# Nanobody design against a DUF2171 domain-containing protein

The target was a DUF2171 domain-containing protein from Alphaproteobacteria.

Target sequence: MVDFAKIKKNAEIIGADGVHVGTVDQIEPHRIRLKKEGTAPRQNHYISVGLIADIENGTVRLSANADVAVTLED

Starting nanobody, numbered sequentially along the chain: QVQLVESGGGLVQAGGSLRLSCAASGATFNLIAMTWFRQAPGKEREFVAAVEVDNGLTTYLPSVKGRFTISRDNAKNTVYLQMSSLKPEDTAVYYCGGITRNPYNARRGILYWGQGTQVTVSS

In silico complex, binder last:
């Protein structure tokens, strides 16, 4: 069982394939809020905690490849 | 373009089981993943499960892990959601989703989804 309490602000999020997905801004009970990147619209982006496979030395690894995970962002 | 048609929803008693099906048609050669979402009345749509086409990787919402199983028929571009140990809180419209490659953006795919199928779990 992954210990979500170990996820820290500014942690990198990578897909199962190791490709960058985003950076943690805040942990919510059922989802991770991602930091806003660039000049894109100011909507918050979230990833379900169900996609978290492991926390590896402070990096959040997802159970899906990055292109799939990014597509599933809220 | 990919079209998705869900089936298999219905009314079931708590503790029961139900199997949802979703058939994809159209430009299915571009599919990289198939997924299920659900939306209960008054709530936001939430991710339930996904399976990747090439590698079979699966991902589940924590509250359904161990109770729901997503699977895909490789030959038919059909995804299933086997739901077991159903609870009243699983009541929702369930939407099938398909993710295709995006030729204009390698970082993310294009998400298509169907019209949904109602699942009602009575106590």
């Amino acid at each position: 069982m992954v210990d979500f309490a170990k996820i820290k602000k500014n942690a990198e999020i990578i897909g199962a394939d190791g490709v960058h997905v985003g950076t943690v801004d805040q942990i919510e009970p059922h989802r991770i809020r991602l930091k806003k990147e660039g000049t894109a619209p100011r909507q918050n982006h979230y990833i379900s905690v169900g996609l978290i496979a492991d926390i590896e030395n402070g990096t959040v690894r997802l159970s899906a490849n990055a292109d799939v995970a990014v597509t599933l962002e809220d | 373009q990919v079209q998705l048609v869900e089936s298999g929803g219905g009314l079931v008693q708590a503790g029961g089981s139900l199997r949802l099906s979703c058939a994809a048609s159209g430009a299915t050669f571009n599919l990289i993943a198939m997924t299920w979402f659900r939306q209960a009345p008054g709530k936001e749509r939430e991710f339930v499960a996904a399976v990747e086409v090439d590698n079979g990787l699966t991902t589940y919402l924590p509250s359904v892990k161990g109770r729901f199983t997503i699977s895909r028929d490789n030959a038919k571009n059909t995804v299933y959601l086997q739901m077991s140990s159903l609870k009243p809180e699983d009541t929702a419209v369930y939407y099938c989703g398909g993710i295709t490659r995006n030729p204009y953006n390698a970082r993310r795919g294009i998400l298509y989804w169907g019209q949904g199928t109602q699942v009602t779990v009575s106590s």

All structures and binding changes described here were computational predictions, not laboratory measurements.

## 1. R108N, G109T, L111A

In CDR3 of the starting template, R108 packed against target V70 and hydrogen-bonded to its backbone. The G109 backbone hydrogen-bonded to target T71, which L111 only grazed. Computed binding went down sharply. No reliable pose emerged, possibly because the mutations disturbed the loop's hold on this target helix.

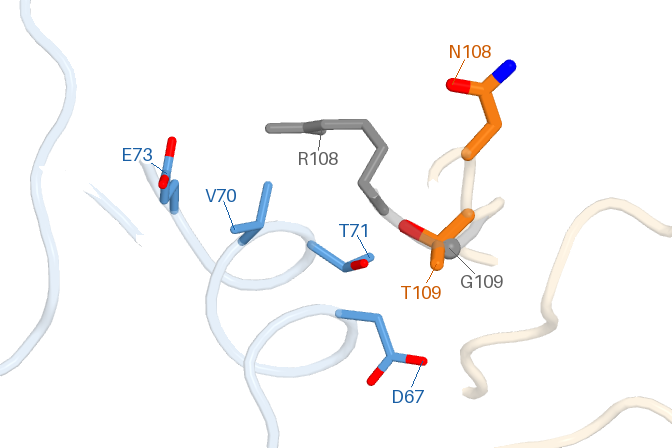
R108N and G109T overlaid on the template's pose near target V70 and T71, with old side chains gray, new ones orange and target residues blue. Only one of the repeated predictions is pictured each time, with dashes for its possible hydrogen bonds; the text goes by what most predictions agree on, which may be fewer bonds.

## 2. I32V, E52T, T59S

CDR1 residue I32 rested on target V68. In CDR2, E52 lay against target A64, N65 and V68 and hydrogen-bonded to N65, while T59 contacted target L51 and hydrogen-bonded to target S63. Predicted binding was much weaker, and the mutant could not be placed confidently. Threonine was probably too short to replace E52, although that mutation was not isolated.

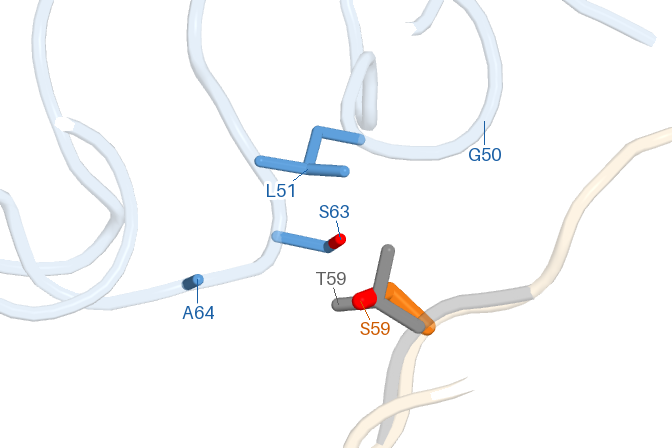
T59S overlaid on the template's pose, with target L51 and S63.

## 3. N55T, I99Y, G109S

CDR2 residue N55 brushed target N65. In CDR3, I99 packed against target T71 and L72, and the G109 backbone bonded to T71. The predicted effect was strongly negative. Without a dependable pose, crowding by the tyrosine ring or loss of glycine's flexibility remained only guesses.

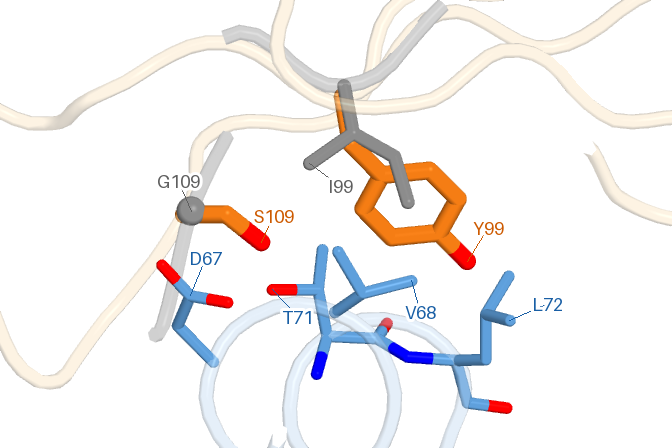
I99Y and G109S overlaid on the template's pose, with target T71 and L72.

## 4. I32K, R107Q, I110N

I32 sat on target V68, while in CDR3 R107 hydrogen-bonded to the backbone of target V21 and I110 skimmed target T71. Computed binding went down steeply.

The nanobody shifted, and all three new residues made only marginal contact. Binder A33 and T35 came off target V68 and L72, and binder E44 traded its salt bridge with target R31 for a hydrogen bond to target H30. A charged lysine plausibly suited the nonpolar V68 poorly, but the other mutations may have contributed.

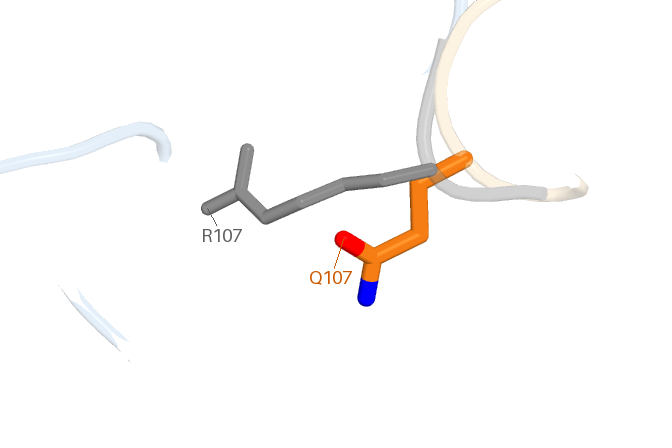
R107Q, with the template overlaid on the mutant's pose.

## 5. E52L, L57I, G109P

E52 hydrogen-bonded to both the side chain and backbone of target N65. Nearby in CDR2, L57 lightly touched target A16, S63 and N65, while G109 bonded to target T71. Predicted binding was far weaker, with no trustworthy pose. Leucine's side chain cannot hydrogen-bond, and proline lacks a backbone NH, so either anchor could have been compromised.

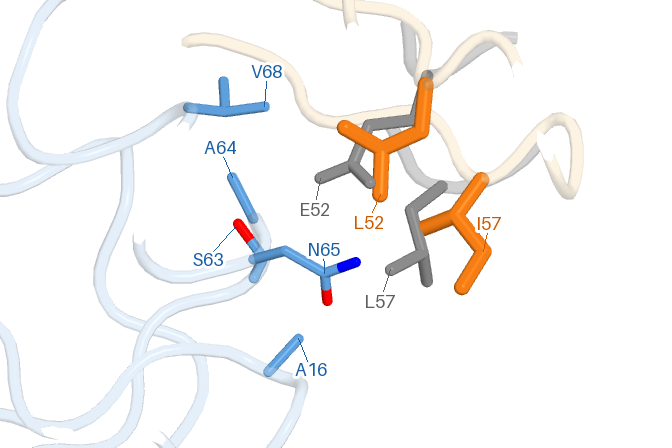
E52L and L57I beside target A16, S63, N65 and V68.

## 6. A33L

The methyl group of A33, in CDR1, packed against target V68. This single mutation had a large negative predicted effect and left the binding mode uncertain. Leucine is also nonpolar, so the likely problem was too much bulk in a tight space.

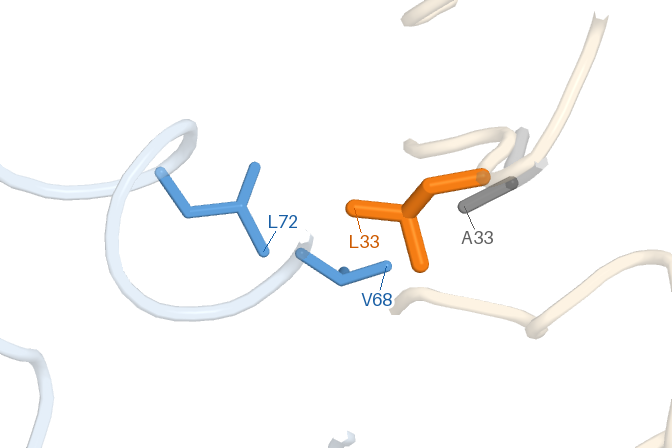
A33L overlaid on the template's pose, with target V68 and L72.

## 7. T59A, I99V, A106P

T59 contacted target L51 and hydrogen-bonded to target S63, I99 lay on target T71 and L72, and CDR3 residue A106 grazed target D67. Computed binding went up, and this mutant became the template.

A59 kept the L51 contact without the hydrogen bond, V99 packed only on T71, and P106 remained peripheral. Binder L111 now packed on target L72, while binder P62 and R107 lost their contacts with target G50 and V21, respectively. Smaller side chains may have eased the fit, or proline may have steadied the loop; this mutant alone could not distinguish these.

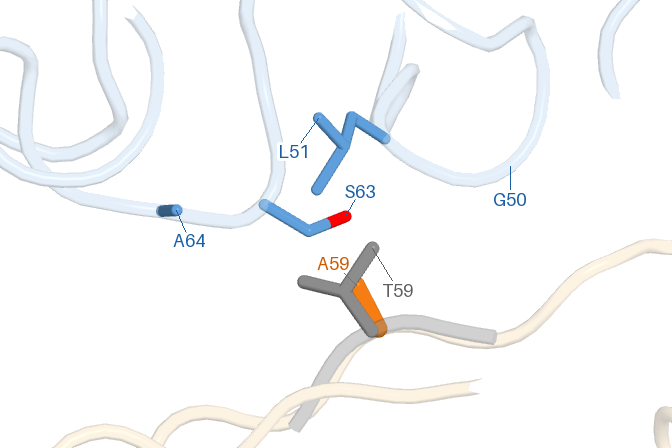
T59A beside target G50, L51 and S63.

## 8. A59T

A59 packed against target L51, and this mutation restored the original threonine. Predicted binding became much weaker. T59 kept that packing and regained the hydrogen bond to target S63, but framework residue F47 lost contact with target G50.

The reversal showed that alanine mattered in this template. Threonine's branched side chain may have hindered close packing nearby, at a cost that its hydrogen bond did not repay.

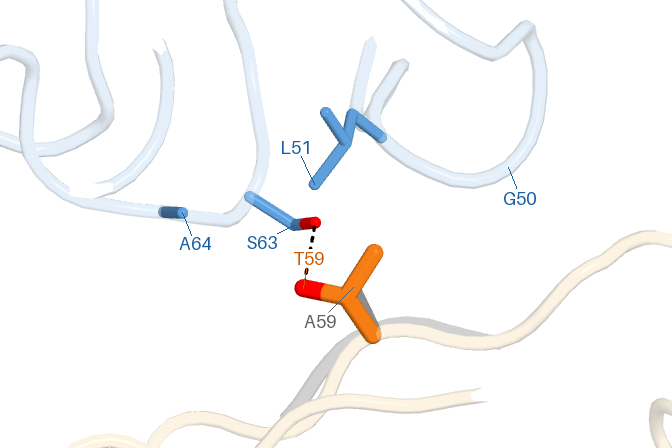
A59T beside target G50, L51 and S63.

## 9. E52L, A59S, R107Y

E52 was bonded to target N65, A59 rested on target L51, and R107 now only skirted target A66, D67 and V70. The predicted effect was heavily negative, and no convincing pose was found. As in mutant 5, losing the glutamate's hydrogen bonds was a plausible cause, again confounded by other mutations.

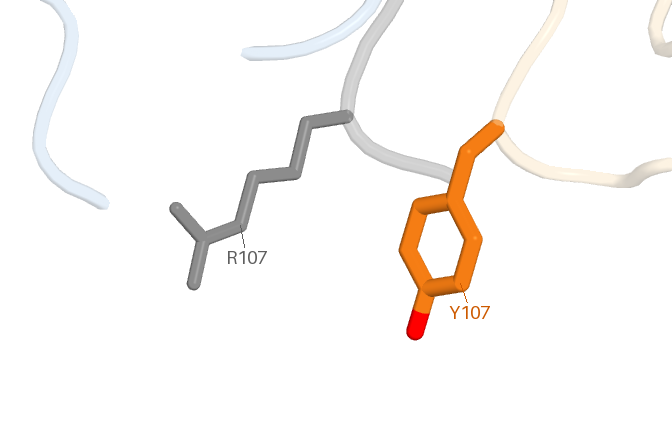
R107Y overlaid on the template's pose.

## 10. V99Q

V99 packed against target T71. With glutamine there, computed binding went down markedly.

Q99 hydrogen-bonded to target T71 and the backbones of target D67 and V68, and packed against V68 and T71. Binder R108 gained a hydrogen bond to target H45 but stopped packing on target V70. Burying a polar amide may have cost more than the new bonds returned, and the change at R108 may have added to the loss.

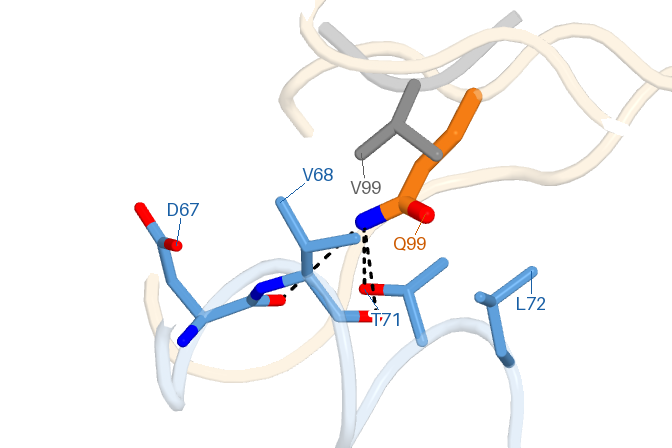
V99Q among target D67, V68, T71 and L72.

## 11. A33V, L57I, R108S

A33 sat against target V68, and L57 brushed target A16 and S63. R108 held target V70 through packing and a backbone hydrogen bond, and formed a salt bridge with target E73. Predicted binding was weaker by a wide margin, and the pose was unresolved. Valine may have crowded V68, while serine lacked arginine's reach and charge.

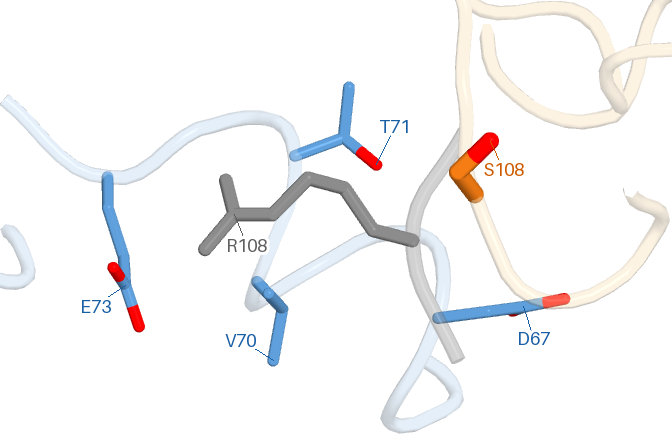
R108S overlaid on the template's pose, with target V70 and E73.

## 12. T100V

T100, in CDR3, had no consistent contact with the target. The predicted effect was positive, and the mutation was carried into the template. V100 made no consistent contact either, so the interface did not explain the gain. Replacing a hydroxyl with a methyl may have favored a useful loop conformation.

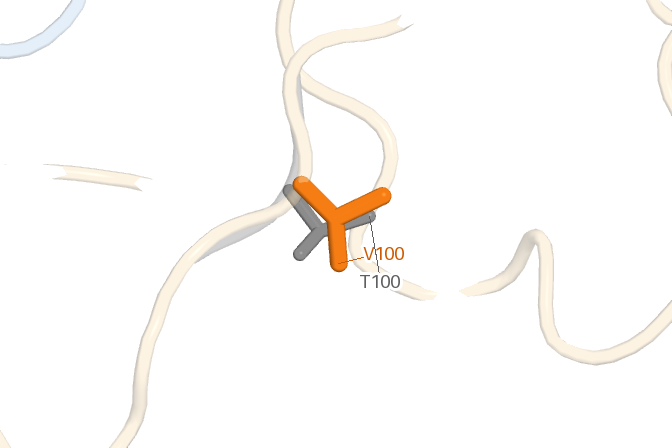
T100V in the nanobody.

## 13. N55G

N55 made only glancing contact with target N65. Predicted binding was essentially unchanged, and the template was kept. G55 had no lasting target contact, suggesting that the asparagine side chain had contributed little.

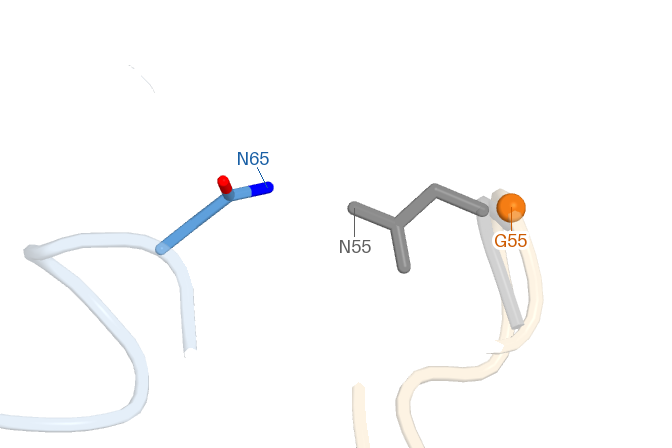
N55G near target N65.

## 14. V99I

V99 lay against target T71, and this mutation restored the starting isoleucine. Computed binding stayed about level, so the template retained valine. I99 reached both target T71 and L72, and binder F37 packed on L72 while binder L111 ceased to. The two branched, nonpolar residues appeared interchangeable, suggesting that I99V had contributed little to mutant 7.

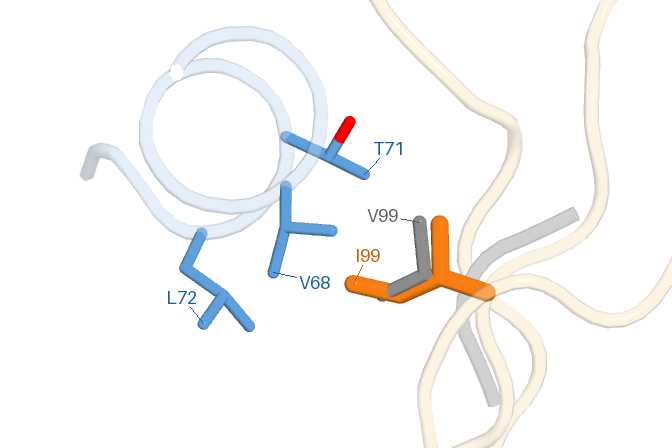
V99I beside target V68, T71 and L72.

## 15. N55Y

N55 sat at the rim of the interface, just touching target N65. Tyrosine made predicted binding far weaker and gave no credible pose. Since glycine had been tolerated, the ring's bulk or a distortion of CDR2 was a likelier cause than loss of the asparagine.

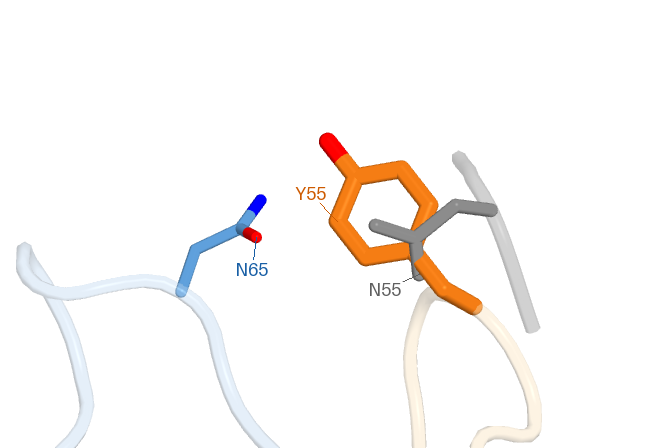
N55Y near target N65.

## 16. A33I, V99I, R108L

A33 packed on target V68, V99 on target T71, and R108 engaged target V70 and E73. Computed binding went down a long way, and the nanobody could not be positioned reliably. V99I alone had been neutral, which pointed toward crowding at position 33, loss of the arginine's polar contacts, or both.

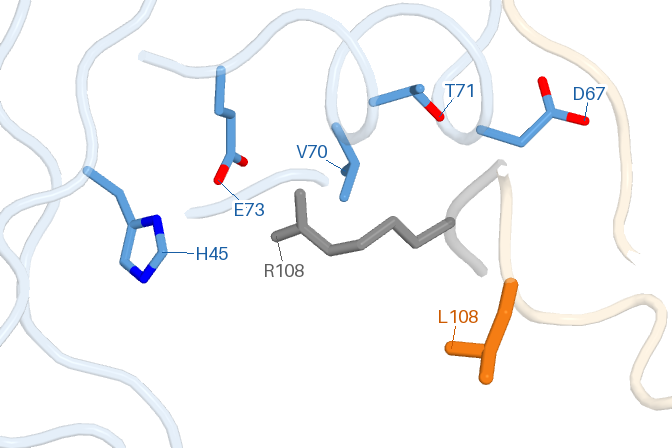
R108L overlaid on the template's pose, with target H45, V70 and E73.

## Final design and target preferences

The best design was mutant 12, carrying T59A, I99V, T100V and A106P. Its predicted binding was far stronger than that of the starting nanobody, and its interface was modelled with confidence.

Final sequence: QVQLVESGGGLVQAGGSLRLSCAASGATFNLIAMTWFRQAPGKEREFVAAVEVDNGLTAYLPSVKGRFTISRDNAKNTVYLQMSSLKPEDTAVYYCGGVVRNPYNPRRGILYWGQGTQVTVSS

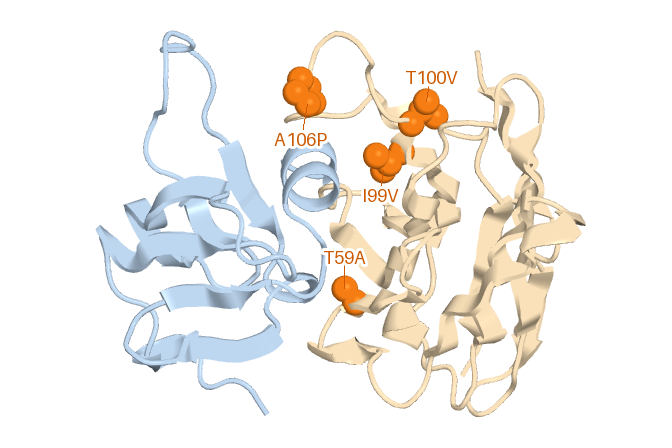
The final complex, with the target pale blue, the nanobody pale orange and side chains that differ from the start as orange spheres.

The predictions favored compact, mostly nonpolar packing along the target helix bearing V68, T71 and L72, supplied by binder I32, A33, T35, V99 and L111. Position 33 did best as alanine, and position 99 accepted valine or isoleucine. Target V49, G50 and L51 formed a second patch, covered by binder F47, P62 and A59, where alanine was preferred to threonine. Valine was favored at binder position 100, apparently indirectly.

Polar contacts surrounded this packing: binder E52 with target N65, binder R108 with target V70 and E73, and the binder G109 backbone with target T71. Binder E44 and R101 added salt bridges to target R31 and D67 but were never mutated. E52, R108 and G109 appeared worth keeping, though they were changed only in combinations.

The predictions argued against larger residues at binder position 33, tyrosine at 55, and gaining hydrogen bonds through threonine at 59 or glutamine at 99.